Target, ribosome-binding factor A from an Acidobacteriota bacterium: MQPSRRPQRIALQIQHEVSVMISRDMKDRRVGFVTVTGVQMSPDLRHARIFVSLMGSEEEKKESMDTLTHAAGWIRRELGQRIRMKFVPEIAFLTDTSQDYGRHIDELIDKIHGNTDE
Binder, a nanobody, as it stands at the start: QVQLVESGGGSVQAGGSLRLSCAASGKTDSIFAMGWFRQAPGKEREGVAALRTYSGRTYYADSVKGRFTVSLDNAKNTVYLQMNSLKPEDTALYYCAAGMSFGGRLLEPEDYKYWGQGTQVTVSA

Computed backbone of the complex, before any changes:
Amino acid sequence: MQPSRRPQRIALQIQHEVSVMISRDMKDRRVGFVTVTGVQMSPDLRHARIFVSLMGSEEEKKESMDTLTHAAGWIRRELGQRIRMKFVPEIAFLTDTSQDYGRHIDELIDKIHGNTDE
Amino acid sequence: QVQLVESGGGSVQAGGSLRLSCAASGKTDSIFAMGWFRQAPGKEREGVAALRTYSGRTYYADSVKGRFTVSLDNAKNTVYLQMNSLKPEDTALYYCAAGMSFGGRLLEPEDYKYWGQGTQVTVSA
């Protein structure tokens, strides 16, 4: 059997539940300023990296990230109540940023020119 | 889940001061933003002042900047609005609000899930 699939299932459950927690403030309201885009579990299942996409000015993005980081303990406790887990991981919030954007641009250049080493 | 109770409203002459209080009870560890709103008769409810509970960062409507100060006493789970240099235009029912806003503008009603019943402020000329 394939017990190695448990980290992927846990990551998807965390993504779902954190997304629900964040969106509760947006009932009957605007598009959210914070979107969960993915979750990466550590191999030992003790840590979860929660990737988010942020909207707004740079100052607003910083404030959103600071608020999420401050709330991490509360979010972790809520996860423990919502998801049956052997061990509730520590969580950290990160943005999905410039590295992927830069790679995307490089990939487009490669597709246009074929085999370039730029 | 979260209950909010305002107090401190009343009548004052223009130029006077009042301090509003809002005590939060219940599952207050889920509150990351608190704010004050007001509604005068025949007008829309408008944001007055707000803060983020963790950082203490504050936001004010232009009409009250320099006159009003919002603050938080974490030990008492109580937010205050110190209102100085009051004008007749400040006459309104003042509401306390609390929510889990992780981003965006804190002076919009949509930022908040929990609301108090309001406390009346009347400023006579």

Where does the nanobody sit? Its three binding loops, CDR1 to CDR3, lie over two helical stretches of the target, one around I22 to M26 and one from E59 to R77, with the loop at K27 to R30 and strand residue V34 close by. The surface is mixed: acids at E59, E60, E63 and D66, bases at R30 and R77, and greasy or aromatic patches at M26, L68, A71 and W74. Binder residues are numbered straight along the chain.

What touches what at the start? In CDR1, the binder's D29 pairs with the target's R77, and F32 lies against H70, A71 and W74. In CDR2, R52 and R57 form salt bridges with the target's acids, while Y54 rests on D66, T67 and H70. In CDR3, M100 meets W74, F102 reaches I22, T67, L68 and A71, and E110 pairs with R30.

Every structure here is a computer model, and every effect on binding is an estimate from such models that no experiment has yet tested.

## F102L

Could you say whether F102L, in CDR3, is a favourable change for binding the target?

Result: Yes, favourable; the mutant is predicted to bind better than the starting design and becomes the current lead.

F102 touches the target's I22, T67, L68 and A71, and its backbone hydrogen-bonds to S64. L102 instead meets M26, V34, T67 and L68, with a backbone hydrogen bond to T67. The binder shifts, and M100 gains contact with D25 and M26 while F32 leaves W74. Leucine is smaller but still greasy, which probably suits this patch.

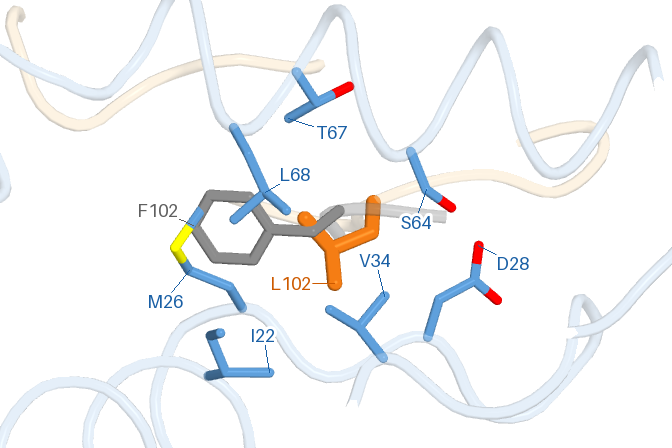
F102L in close-up, with the old side chain gray, the new one orange and target residues, including M26, V34, T67 and L68, blue. These views use one predicted model apiece and draw its polar contacts as dashes; a bond that most other predictions lack is treated as absent in the text.

## Y54I

Is the Y54I variant, changed in CDR2, worth synthesizing if the goal is tighter predicted binding?

Result: No, it is predicted to bind far worse, and the current lead stays.

In the lead, Y54 lies against the target's D66, T67 and H70 and hydrogen-bonds to E63 and T67. The model finds no dependable placement for the mutant, so I54 has no contacts to read. Isoleucine is greasy but has no aromatic ring, and that loss is a likely part of the problem.

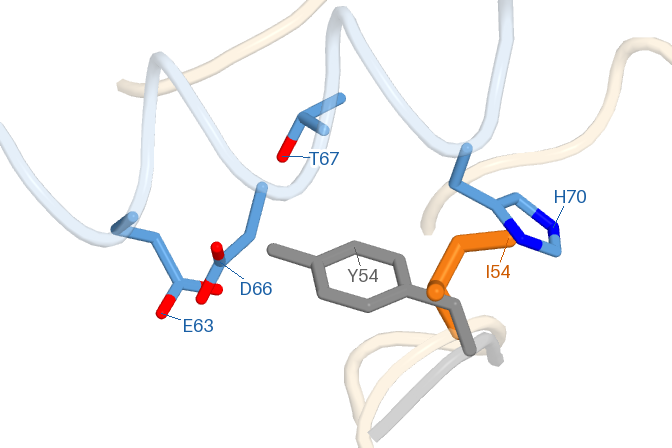
Y54I laid onto the earlier design's pose, near the target's E63, D66, T67 and H70.

## D29S

Is this nanobody a worse binder after D29S, in CDR1, than the current lead is?

Result: Yes, it is predicted to bind far worse, so the lead is unchanged.

D29 carries a negative charge that pairs with the target's positive R77. Serine is polar but uncharged, so it cannot form that salt bridge. Its loss probably explains much of the drop, although the mutant's own pose is too uncertain to show what S29 does.

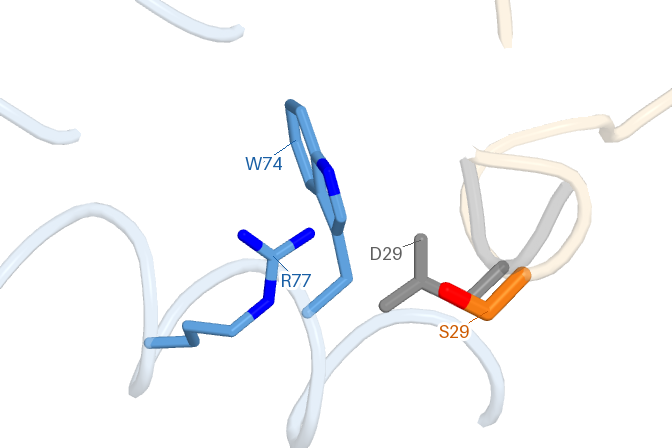
D29S laid onto the earlier design's pose, beside the target's W74 and R77.

## F32H

Is binding gained or reduced with F32H, in CDR1?

Result: Reduced, and by a large margin in the prediction; the current lead is kept.

F32 rests against the target's M26, H70 and A71. Histidine keeps a ring, but a smaller and more polar one, which is probably a poorer partner for the greasy M26 and A71. No reliable arrangement emerges for H32.

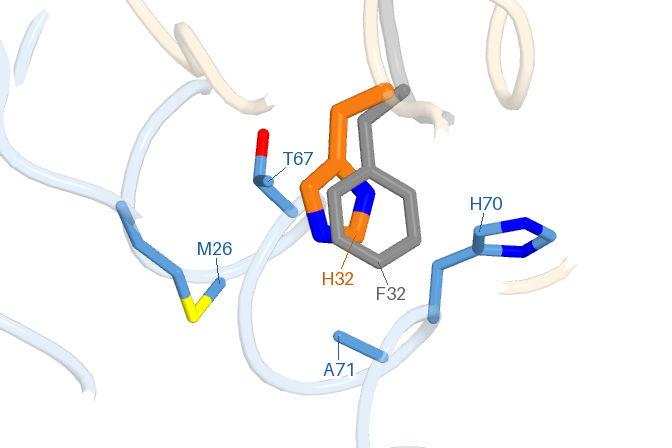
F32H laid onto the earlier design's pose, with the target's M26, T67, H70 and A71.

## G103S

Is the G103S variant, changed in CDR3, a weaker or stronger partner for the target?

Result: Apparently neither; predicted binding is about the same, and the current lead stays in place.

G103 only grazes the target's D28, and S103 only grazes R30. Elsewhere, M100 loses its contact with D25. Serine is nearly as small as glycine, so it probably changes little at this edge of the interface.

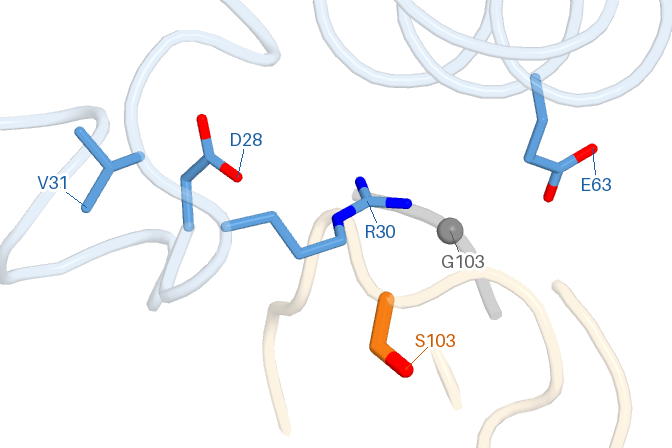
G103S in close-up, with the target's D28, R30, V31 and E63.

## M100E with R105Y

Might the variant carrying both M100E and R105Y, in CDR3, be expected to bind the target more poorly?

Result: Yes, far poorer binding is expected, and the current lead remains.

M100 touches the target's D25, M26 and W74, whereas R105 has no steady contact with the target. The mutant cannot be placed with confidence. Glutamate would bring a negative charge towards the negative D25, a plausible source of trouble, but the two substitutions arrive together and their shares cannot be separated.

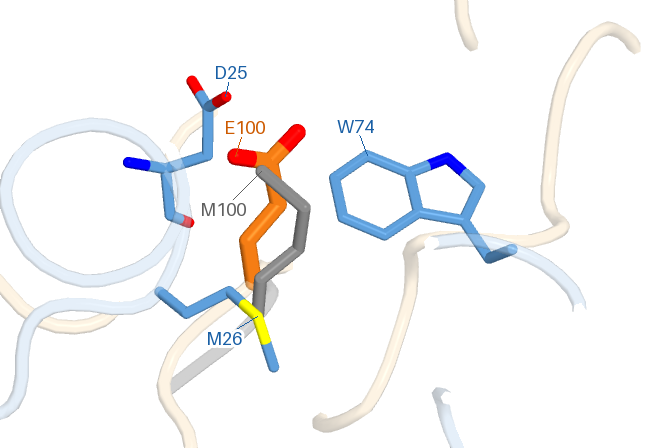
M100E laid onto the earlier design's pose, near the target's D25, M26 and W74.

## L102W

Could you say whether L102W, in CDR3, is a favourable change for binding the target?

Result: No, unfavourable; predicted binding falls sharply and the lead does not change.

L102 sits among the target's M26, V34, T67 and L68, and its backbone hydrogen-bonds to T67. Tryptophan is also largely greasy but much bulkier, so size is the likelier obstacle. With no trustworthy pose for W102, that stays an inference.

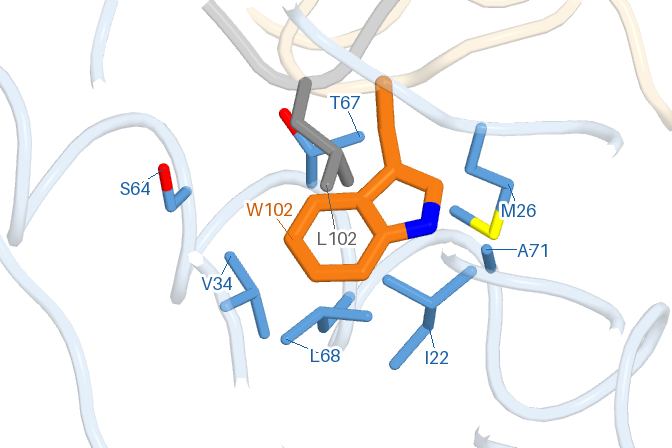
L102W laid onto the earlier design's pose, around target residues such as M26, V34, T67 and L68.

## S30I with F32I

Is the variant with S30I and F32I, both in CDR1, worth synthesizing if the goal is tighter predicted binding?

Result: No, it probably binds far worse, and the current lead carries on.

S30 touches the target's W74, and F32 touches M26, H70 and A71. Both become isoleucine, and the modelled complex is no longer dependable. The lost aromatic ring at position 32 may contribute, but this pair cannot show which substitution does the harm.

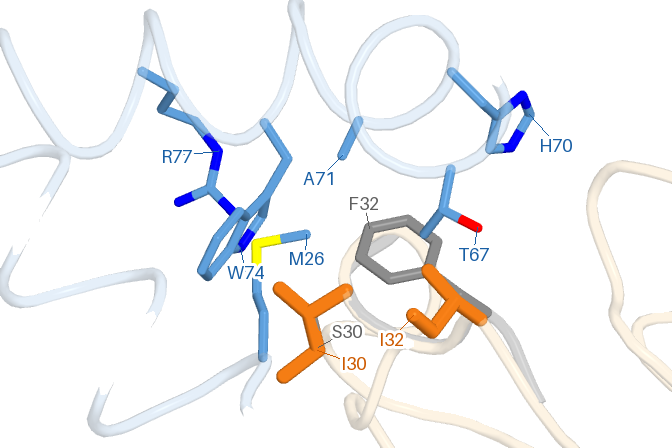
S30I and F32I laid onto the earlier design's pose, with target residues including M26, H70, A71 and W74.

## S30T with L102I

Is this nanobody a worse binder after S30T, in CDR1, and L102I, in CDR3, than the current lead is?

Result: Yes, it is predicted to bind far worse; the lead holds.

S30 meets the target's W74, while L102 meets M26, V34, T67 and L68. Both replacements are chemically close to the originals, and the contacts do not explain so large a fall. Nor can the blame be divided between them, as the mutant has no settled pose.

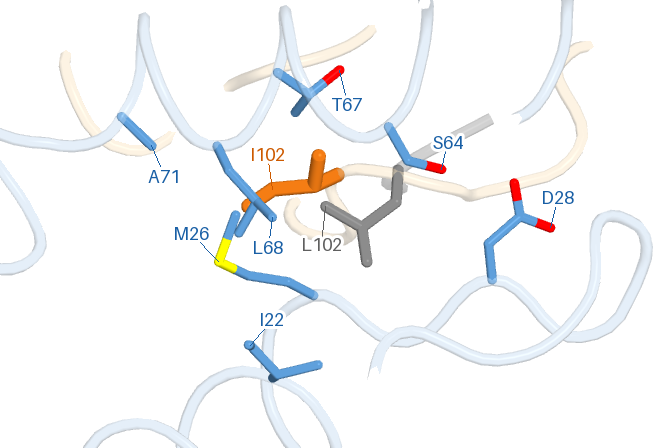
L102I laid onto the earlier design's pose, with target residues including M26, T67 and L68.

## F32Y

Is binding gained or reduced with F32Y, in CDR1?

Result: Reduced, with a large predicted loss, so the current lead is retained.

Tyrosine keeps the aromatic ring of F32 and adds a polar hydroxyl. F32 lies against the target's M26, H70 and A71, and the added polarity probably suits the greasy part of that patch poorly. The model does not settle on a position for Y32.

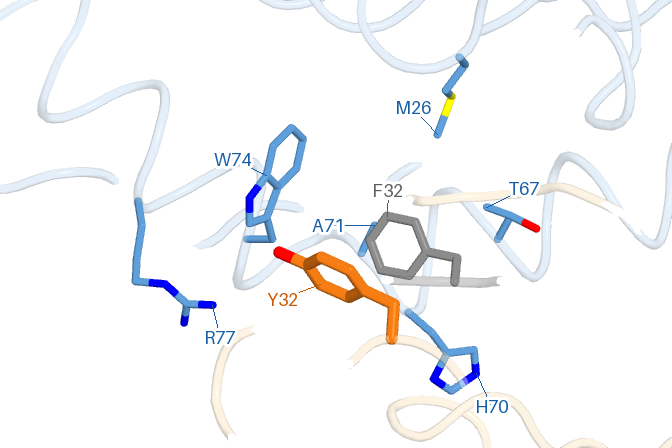
F32Y in close-up, with target residues including M26, H70, A71 and W74.

## Y54T

Is the Y54T variant, changed in CDR2, a weaker or stronger partner for the target?

Result: Weaker, it appears; binding is predicted to be plainly worse, and the lead stands.

Threonine keeps a hydroxyl but loses the ring that Y54 lays against the target's D66, T67 and H70. As with isoleucine here, the missing ring is a reasonable suspect. Whether T54 keeps any hydrogen bond to E63 or T67 cannot be told from so uncertain a pose.

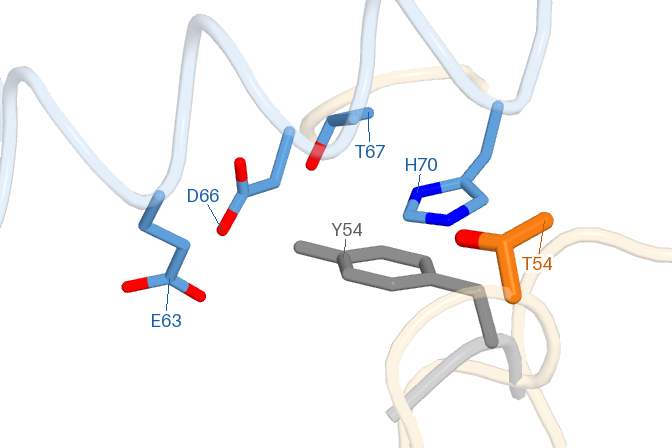
Y54T in close-up, with the target's E63, D66, T67 and H70.

## G103R

Might the G103R variant, changed in CDR3, be expected to bind the target more poorly?

Result: Yes, far poorer binding is expected, and the current lead is untouched.

G103 makes only slight contact with the target's D28. Arginine is long and positively charged, and the target's positive R30 is nearby. Bulk, charge or both may be unwelcome, whereas the small, neutral serine left predicted binding about level. R103 itself has no reliable placement.

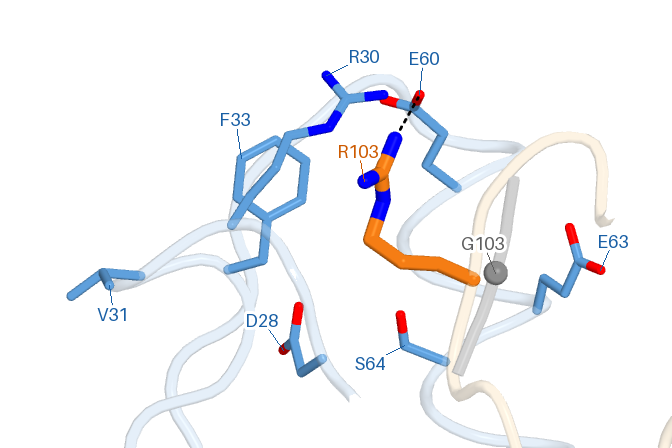
G103R in close-up, with target residues including D28, R30, E60 and E63.

## M100Y

Could you say whether M100Y, in CDR3, is a favourable change for binding the target?

Result: No, unfavourable; predicted binding is far worse and the lead remains.

M100 touches the target's D25, M26 and W74. Tyrosine could in principle meet an aromatic neighbour, yet the model gives it no dependable pose. Its ring is bulkier and more rigid than methionine's chain, which may be why it does not fit, but the contacts do not settle the matter.

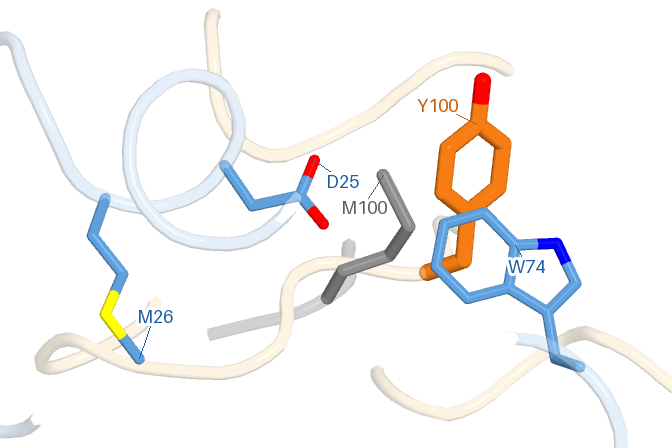
M100Y in close-up, with the target's D25, M26 and W74.

## R52S

Is the R52S variant, changed in CDR2, worth synthesizing if the goal is tighter predicted binding?

Result: No, it probably binds far worse, so the current lead is kept.

R52 lies against the target's E63 and forms a salt bridge with it. Serine is short and uncharged, so that pairing is gone, the likeliest reason for the loss. No firm pose is available for S52.

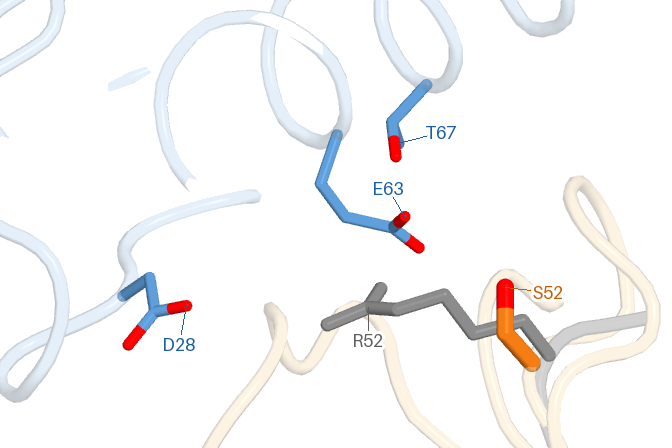
R52S laid onto the earlier design's pose, near the target's D28, E63 and T67.

## Y54F with S101P

Is this nanobody a worse binder after Y54F, in CDR2, and S101P, in CDR3, than the current lead is?

Result: No, it is predicted to bind better, and it becomes the current lead.

F54 keeps the contacts with the target's D66, T67 and H70 but gives up the hydrogen bonds to E63 and T67. P101 grazes only T67, where S101 also grazed M26 and K27. The backbone of G103 gains a hydrogen bond to S64, while M100 leaves D25. Keeping the ring at 54 probably matters, but the gain cannot be assigned to either substitution.

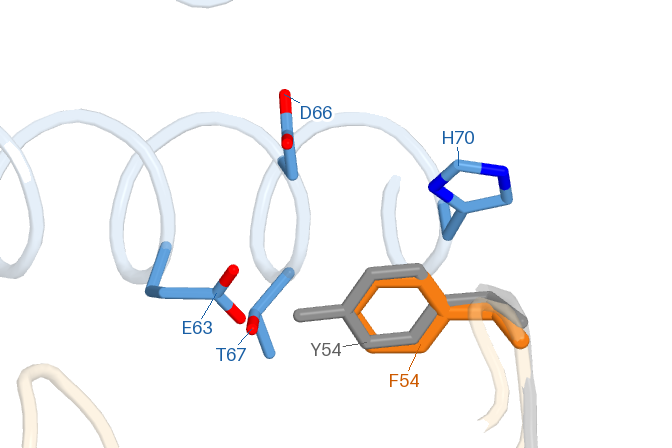
Y54F in close-up, with the target's E63, D66, T67 and H70.

## S30I with F32I, on the present lead

Is binding gained or reduced when S30I and F32I, in CDR1, are made together in this background?

Result: Reduced, again by a large predicted margin; the current lead stays.

Here S30 touches the target's W74, and F32 touches H70, A71 and W74. The double mutant once more lacks a dependable pose. Losing the ring at 32 remains a possible cause, but the pair still hides each substitution's share.

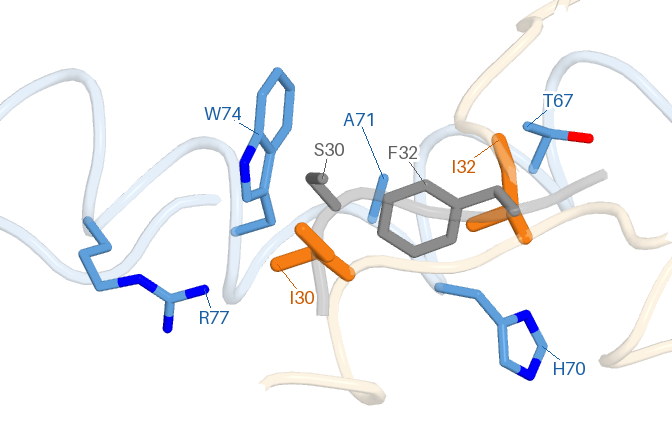
S30I and F32I in close-up, with the target's T67, H70, A71, W74 and R77.

## G104T

Is the G104T variant, changed in CDR3, a weaker or stronger partner for the target?

Result: Stronger, it appears, and by a large predicted margin; it becomes the current lead.

G104 has only slight contact with the target's F33 and E60, whereas T104 rests against E59, E60 and E63. M100 regains D25, the backbone of L102 hydrogen-bonds to R30, and K113 reaches K27. The binder's Y59 loses its hydrogen bond to E63. Threonine's added side chain probably helps by filling space that glycine leaves open.

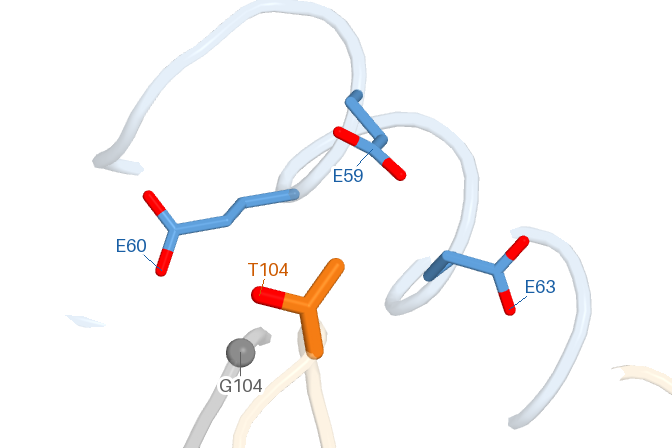
G104T in close-up, with the target's E59, E60 and E63.

## The final design

Which design is the overall best? It is the G104T mutant, which also carries F102L, Y54F and S101P, and it is predicted to bind far better than the start: QVQLVESGGGSVQAGGSLRLSCAASGKTDSIFAMGWFRQAPGKEREGVAALRTFSGRTYYADSVKGRFTVSLDNAKNTVYLQMNSLKPEDTALYYCAAGMPLGTRLLEPEDYKYWGQGTQVTVSA

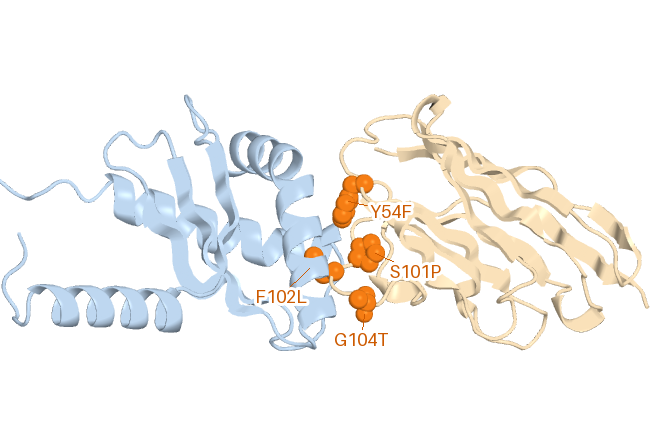
The whole final complex, with the target pale blue, the binder pale orange and the side chains that differ from the start shown as orange spheres.

## What this target wants from a binder

Which charges matter? The predictions favor an acid at binder position 29 to meet the target's R77, and arginine at 52 to meet E63; serine does badly at both. R57 also pairs with E59 and E63 in the final model, though it was never varied.

Where are rings wanted? Position 32 favors phenylalanine over the more polar histidine and tyrosine. Position 54 favors an aromatic ring: isoleucine and threonine both lose ground, while phenylalanine appears in an improved design, though alongside S101P.

What suits CDR3? Leucine at 102 is favored over phenylalanine and the bulkier tryptophan. Isoleucine there was tried only with S30T, so its own effect is unknown. Methionine at 100 is favored over tyrosine; glutamate also fared badly, but only together with R105Y. Position 103 accepts glycine or serine but not arginine, and threonine at 104 is favored beside the target's acids.

What is best avoided? The predictions speak against removing the charges at 29 and 52, adding polarity at 32, losing the ring at 54, and placing a large side chain at 103. Position 30 was changed only in company, so its own preference remains open.